# Nanobody side chains at a GDP-mannose pyrophosphatase interface

The target is GDP-mannose pyrophosphatase from Acetobacteraceae.

Target sequence: MDPLTDISFAPGIDAALQVRVLTAPHFRRWYDGMHARFTLRHVLVRDAVAFSATRMGFILVQADALHHGEPVPGLALLRGDSVSVLIVLKCPGHPDRTILTREARVPIARPDLLALPAGMLDGGAFVSTALRELSEEVGADLRVREKDLIRLTDVWLSPGGCDEAIGLYYTELHIGEALARSLAERQTGLACEHEYIRLHVVNMADLPRIGMTDAKTLLSWHMYQACHK

Starting nanobody, numbered sequentially along the chain: QVQLQESGGGLVQAGGSLRLSCAASGSISSSNITGWYRQAPGKEREFVAAITRSGKTYYADSVKGRFTISRDNAKNTVYLQMNSLKPEDTAVYYCAVLDASTDELLYWGQGTQVTVSS

In silico complex, binder last:
Amino acid sequence: MDPLTDISFAPGIDAALQVRVLTAPHFRRWYDGMHARFTLRHVLVRDAVAFSATRMGFILVQADALHHGEPVPGLALLRGDSVSVLIVLKCPGHPDRTILTREARVPIARPDLLALPAGMLDGGAFVSTALRELSEEVGADLRVREKDLIRLTDVWLSPGGCDEAIGLYYTELHIGEALARSLAERQTGLACEHEYIRLHVVNMADLPRIGMTDAKTLLSWHMYQACHK
Amino acid sequence: QVQLQESGGGLVQAGGSLRLSCAASGSISSSNITGWYRQAPGKEREFVAAITRSGKTYYADSVKGRFTISRDNAKNTVYLQMNSLKPEDTAVYYCAVLDASTDELLYWGQGTQVTVSS
Repeated sequence: MDPLTDISFAPGIDAALQVRVLTAPHFRRWYDGMHARFTLRHVLVRDAVAFSATRMGFILVQADALHHGEPVPGLALLRGDSVSVLIVLKCPGHPDRTILTREARVPIARPDLLALPAGMLDGGAFVSTALRELSEEVGADLRVREKDLIRLTDVWLSPGGCDEAIGLYYTELHIGEALARSLAERQTGLACEHEYIRLHVVNMADLPRIGMTDAKTLLSWHMYQACHK
Repeated sequence: QVQLQESGGGLVQAGGSLRLSCAASGSISSSNITGWYRQAPGKEREFVAAITRSGKTYYADSVKGRFTISRDNAKNTVYLQMNSLKPEDTAVYYCAVLDASTDELLYWGQGTQVTVSS
């Protein structure tokens, strides 16, 4: 089959954006996977939103696909994969702690979801705005290198509608006594409602009890505990 | 690594025609899309046309019906036939290869000047 000949675009998607979709890595991975595992007869791109001039964002597709000769549901939101890191702060004589962020999440209409810090792997390191801000605030080097990440699992979060698989990792950062005491004195109180601090340092033992509703955070915590009894 | 060489630019009177060529060297996968972009002084670079390896074509609304993109796979070359040129088409034209198989989304040529006099 000639690649990309089975794709059409809804009205209102201009040719520049169409080319951006066709060259987006997450679209191509999904498209190739569909041809590898299904009888894919056609793809309609219903809408696409770029996040910037250089970064393709969300792509809404309607696949006309068969499995064992029968049509399957074909509507999907393609947004690509992500990575999440459970950062365990260790110091002898202190409880293990972790870093969470409080983030607004429009898709669930929640202004204040607690979750693991967002970030990306770049140049051999886990790069996170939250981690950088915490490092500056506490005057400590909280670098997380890719080589120090330990893989817990990969999971699909909402495969009925979305392509996102998330790689769950953890790392253990050994911190000095002075920093451990500083974090203990801050309790969970990096946040003040008028300060809008998005960073929380919490005891690992408390994580399931603080009203945690983020699936990747709970799963990472439980898998980490299972590996460390 | 892909290297791109544009040619065929120049000065032409309004209503005239030019044909641009983009010769590629290096390894190009079958999933590559080759395109033309242009940038006029003081303006952002804008999409003009693109063609897939299988020959499917895409055109900006401003050039549709006047420009034709084509490819010669044997020569690893993509052409942009520009007819009915207007002064608004004056720009530096860049060839680009759009390759989703790498983290780098675009390979760019050095550009060729097209000037359309009224």

All structures and binding changes here are computed predictions, not measurements.

## 1. S54G + A100P

Swapping S54G + A100P into the starting binder is computed to be favorable. In CDR3, A100 only grazes target R28, whereas proline rests against both target T23 and R28. In CDR2, glycine gives up most of serine's contact with target D2. The proline ring plausibly supplies the gain by filling space and stiffening its loop, although it is not tested alone. This design becomes the baseline.

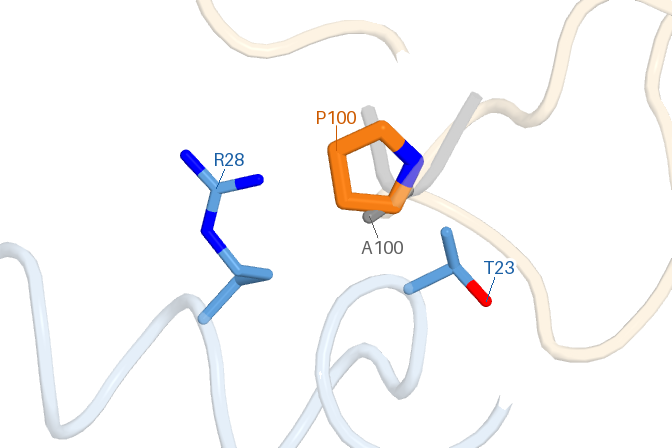
A100P beside target T23 and R28, with the old side chain in gray, the new one in orange and target residues in blue. The close-ups each come from a single predicted structure, whose polar contacts are dashed; the text follows the consensus of the predictions, so the two can differ.

## 2. S31Y + D103L

With S31Y + D103L, predicted binding is far weaker. Binder S31, in CDR1, makes a backbone hydrogen bond to target R28, but tyrosine finds no lasting partner. Binder position 103 leaves target R55 and, as leucine, lies against target P25, R28 and R29.

The whole binder shifts: its N32 meets target L4, but its I33 loses target T23, and P100 loses both T23 and R28. The new contacts apparently cannot repay those losses. The baseline stays.

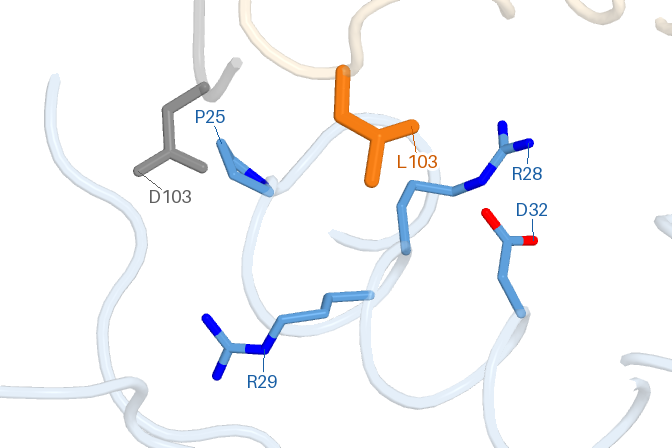
D103L near target P25, R28, R29 and D32, with the old binder laid onto the new pose.

## 3. S31R + Y58K + D103E

S31R + Y58K + D103E ranks far lower than the baseline. No reliable binding arrangement emerges, so only the old contacts offer clues. Binder Y58 covers target Q18, V19 and L22 on a helix, while S31 bonds to target R28 and D103 meets target R55. Replacing an aromatic ring with charged lysine over a largely nonpolar patch is a likely cost. None of these swaps is kept.

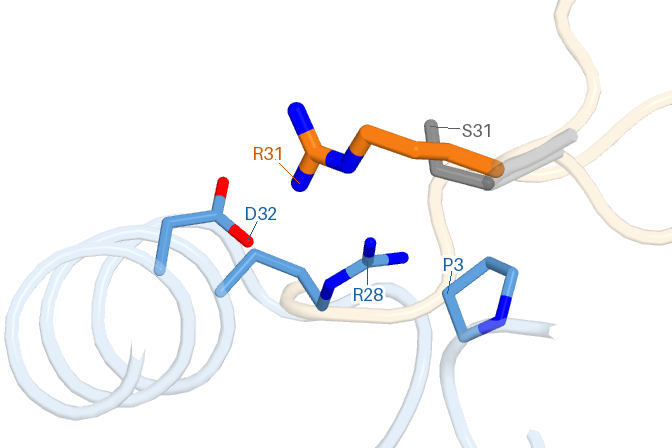
S31R near target P3, R28 and D32, with the variant laid onto the earlier pose.

## 4. I33E + S101F

The pair I33E + S101F is predicted to be very harmful. In the baseline, binder I33 nestles against target L4, L22 and T23, and S101 just brushes target P25. The variant cannot be placed with confidence. Burying glutamate's charge beside leucines is probably costly, though the bulky phenylalanine may contribute. The baseline holds.

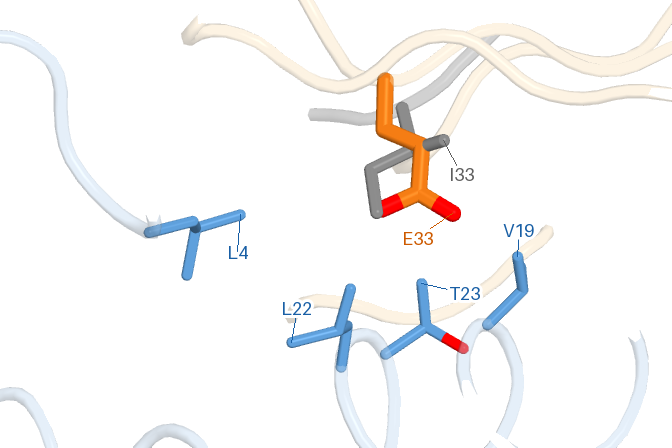
I33E among target L4, V19, L22 and T23, with the variant superimposed on the earlier pose.

## 5. K56R + Y58F

The design carrying K56R + Y58F is predicted to bind more tightly. Binder K56 hydrogen-bonds to the backbone of target I7; arginine, with its branched set of donors, reaches the backbones of both L4 and I7. Binder F58 keeps tyrosine's contacts with target Q18, V19 and L22, so the hydroxyl looks dispensable. Either the added bonding or the more hydrophobic ring could explain the gain. Both swaps join the baseline.

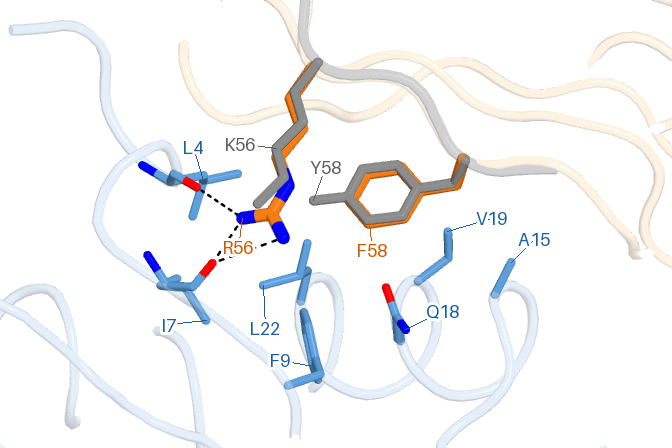
Y58F and K56R with target L4, I7, F9, A15, Q18, V19 and L22.

## 6. G54S + E104D

G54S + E104D leaves predicted binding about the same. The restored serine touches target D2 and hydrogen-bonds to it, while neither acid at binder position 104 has a stable partner. A bond near the target's chain end may be worth little more than the bonds to water it replaces. The baseline is unchanged.

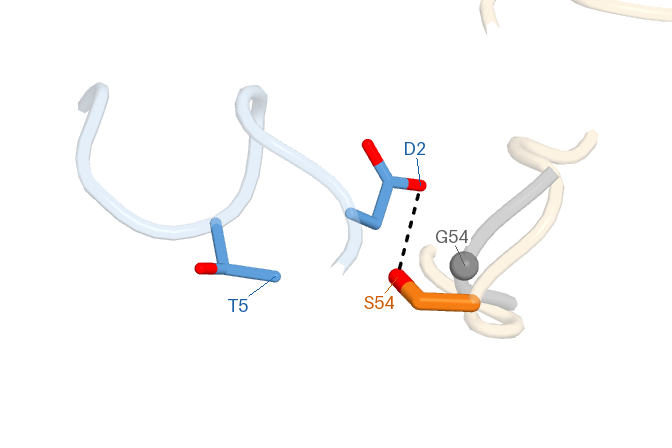
G54S beside target D2 and T5.

## 7. G54P + F58W

Introducing G54P + F58W is computed to be unfavorable. Proline makes fuller contact with target D2 than glycine does. Tryptophan retains target Q18, V19 and L22, adds A15 and hydrogen-bonds to Q18. Elsewhere, however, binder S31 loses its backbone bond to target R28. The larger ring or the stiffer loop may alter how the binder sits, so local gains need checking against the whole interface. Both swaps are dropped.

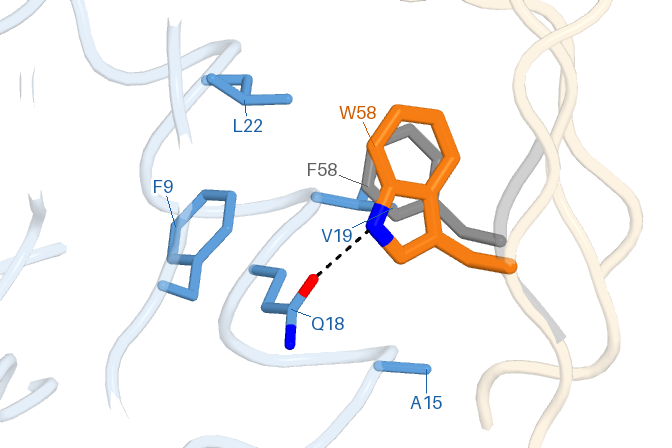
F58W with target F9, A15, Q18, V19 and L22.

## 8. S31R + T102Y

S31R + T102Y ranks about level with the baseline. Binder R31 preserves the backbone bond to target R28 and forms a salt bridge with target D32, but it also lies against the positively charged R28. Attraction and repulsion may cancel. Binder position 102 goes from no stable contact to skimming target P25. This outcome suggests that S31R alone does not explain design 3. The baseline stands.

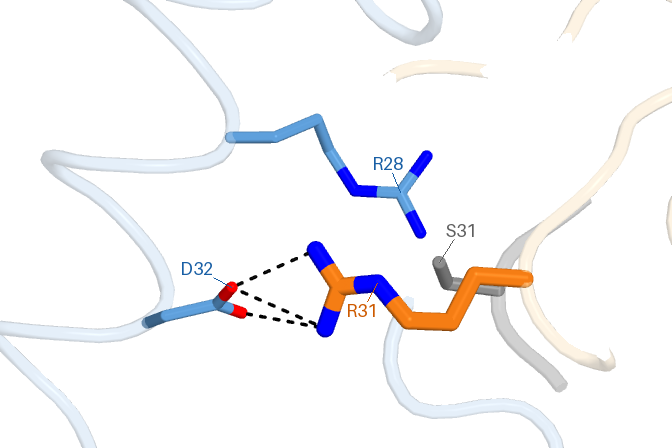
S31R beside target R28 and D32.

## 9. S31Q + Y59V

The swaps S31Q + Y59V are predicted to be harmless, with no clear benefit. Glutamine keeps the backbone bond to target R28, leans on that residue and hydrogen-bonds to target D32. Binder position 59 only grazes target A15, as either tyrosine or valine. Even without a charge clash, reaching D32 seems to earn little, and neither swap is adopted.

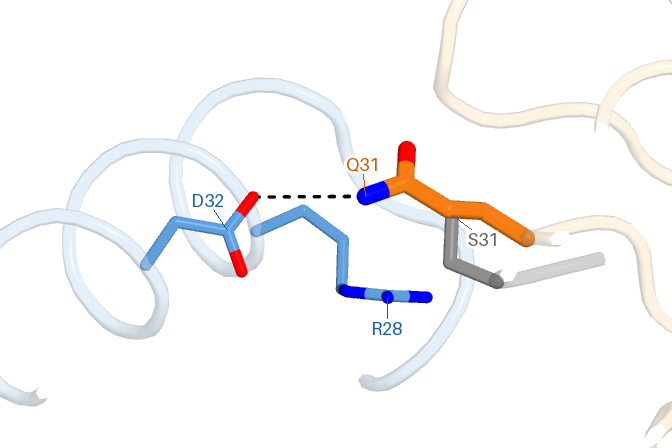
S31Q next to target R28 and D32.

## 10. S31R + S101T + T102Y

For S31R + S101T + T102Y, predicted binding is essentially unchanged. As in design 8, binder R31 keeps the backbone bond and sits between attraction to target D32 and repulsion from target R28, while Y102 brushes target P25. The additional swap, S101T, engages the target neither before nor after, consistent with its lack of effect. The baseline remains.

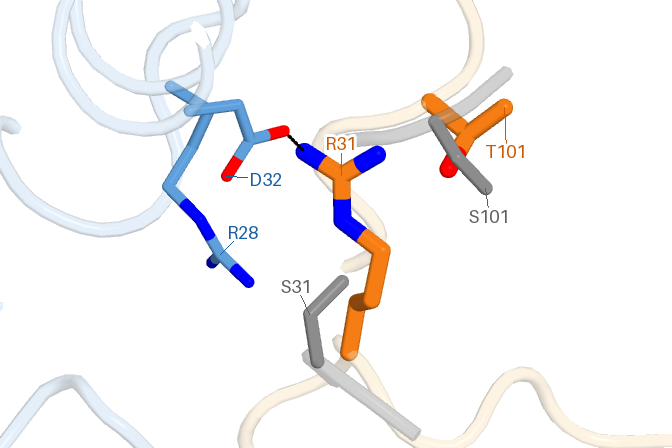
S31R and S101T, shown with target R28 and D32.

## 11. S31T + Y59M

S31T + Y59M is computed to be neutral. Threonine adds some contact with target R28 and retains the backbone bond. Methionine, like the tyrosine it replaces, hardly reaches target A15. A bond made through the backbone can survive many side-chain changes, which may explain the tolerance here. Neither swap is carried forward.

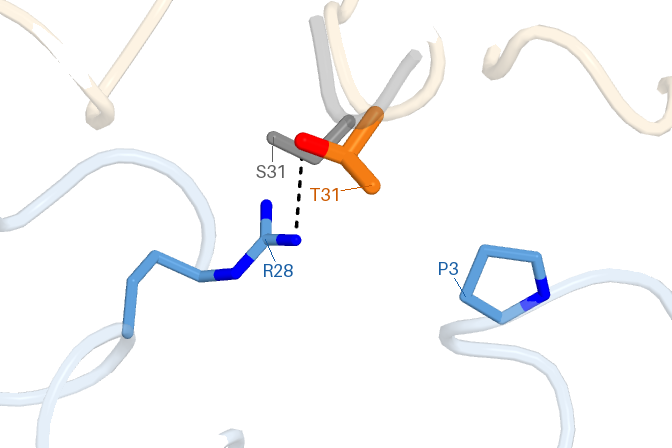
S31T near target P3 and R28.

## 12. T102Q + L105R + L106N

With T102Q + L105R + L106N, predicted binding is stronger. The contacts do not explain why. Binder Q102 gains only glancing contact with target P25 and R29, R105 loses leucine's contact with P25, and position 106 has no steady partner either way. Polar residues may suit an exposed stretch of CDR3 better than leucines, but that is conjecture. All three swaps enter the baseline.

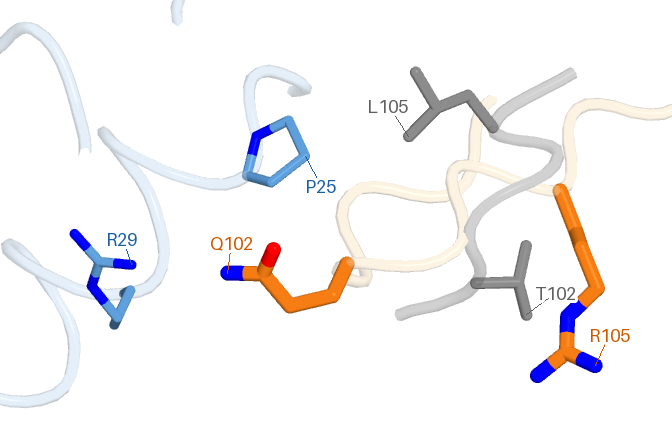
T102Q and L105R with target P25 and R29, the old binder laid onto the new pose.

## 13. I33W + F58S

The I33W + F58S design is predicted to bind far more weakly. In the baseline, binder I33 lies against target L22 and T23, and F58 covers target Q18, V19 and L22. The variant has no dependable placement. Tryptophan may crowd one part of this helix while serine leaves another uncovered, but their effects cannot be separated. The baseline is retained.

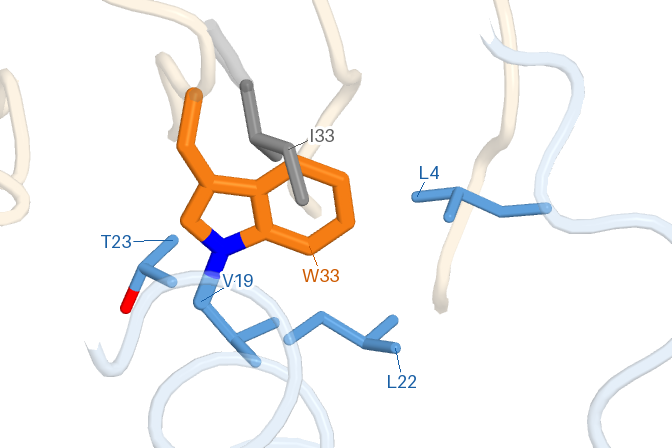
I33W with target L4, V19, L22 and T23.

## 14. D99G + E104D

D99G + E104D ranks about the same as the baseline. Binder position 99 stays in faint contact with target T23. Binder E104, which in this baseline rests on target P25, loses that contact when shortened. Meanwhile, binder I33 gains target L4 and P100 loses target T23. These small exchanges may balance out, and the swaps are set aside.

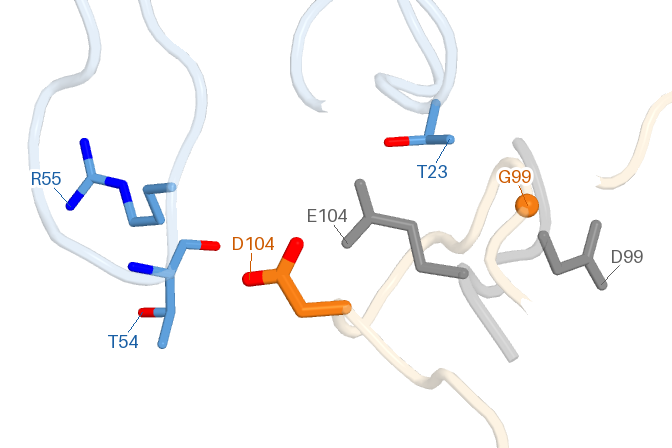
E104D and D99G with target T23, T54 and R55, the old binder superimposed on the new pose.

## 15. S31A + G55D

Predicted binding hardly moves with S31A + G55D. Alanine maintains the backbone bond to target R28, indicating that serine's hydroxyl is unnecessary for it. Binder position 55 has no persistent target contact as glycine or aspartate, so the new charge probably faces water. The baseline stays as it is.

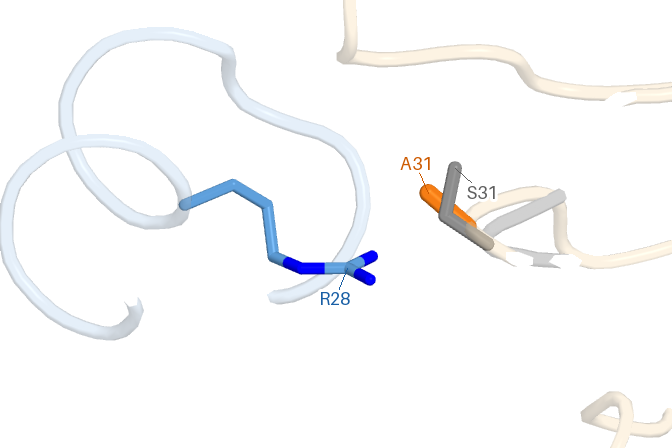
S31A beside target R28.

## 16. I33H + R56I

I33H + R56I is computed to be strongly unfavorable. No trustworthy complex is predicted, but the old contacts suggest two causes. Histidine puts a polar ring where binder I33 meets target L22 and T23. Isoleucine's side chain cannot donate the hydrogen bonds that binder R56 makes to the backbones of target L4 and I7. Neither swap is kept.

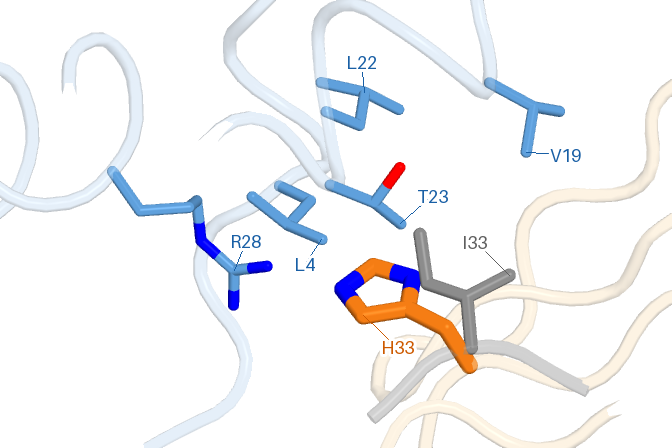
I33H near target L4, V19, L22, T23 and R28, with the variant laid onto the earlier pose.

## What the predictions favor

Design 12 is the best overall, carrying S54G + K56R + Y58F + A100P + T102Q + L105R + L106N. It ranks far higher than the starting nanobody, and its interface is predicted with confidence.

Final sequence: QVQLQESGGGLVQAGGSLRLSCAASGSISSSNITGWYRQAPGKEREFVAAITRGGRTFYADSVKGRFTISRDNAKNTVYLQMNSLKPEDTAVYYCAVLDPSQDERNYWGQGTQVTVSS

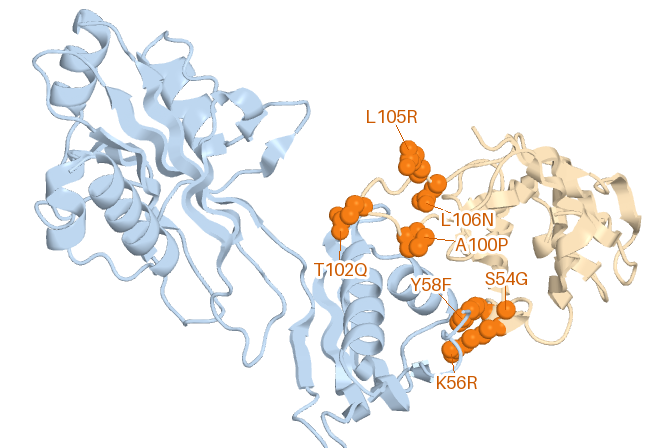
The final complex, with the target pale blue, the binder pale orange and side chains that differ from the start as orange spheres.

The predictions favor a nonpolar binder surface along the target helix from A15 to T23. Binder I33 and F58 cover this face together with framework F47, on target A15, A16 and V19; A50, on V19; and L98, on T23. Those last three are never varied, so their role rests on contacts alone. Isoleucine at 33 and a single aromatic ring at 58 appear to fit well.

Around this core, the favored binder has arginine at 56 to bond with the backbones of target L4 and I7, and proline at 100 against target T23 and R28. It also preserves the backbone bond from position 31 to target R28, which serine, alanine, threonine, glutamine and arginine all allow. Polar residues at binder positions 102, 105 and 106 are favored as a group, for uncertain reasons.

The predictions argue against glutamate, histidine or tryptophan at binder position 33; lysine, serine or tryptophan at 58; and isoleucine at 56, although each is tested only alongside other swaps. Extra polar contacts to target D2 or D32 bring no evident gain, and combinations such as S31Y + D103L, which win new contacts while displacing established ones, are best avoided.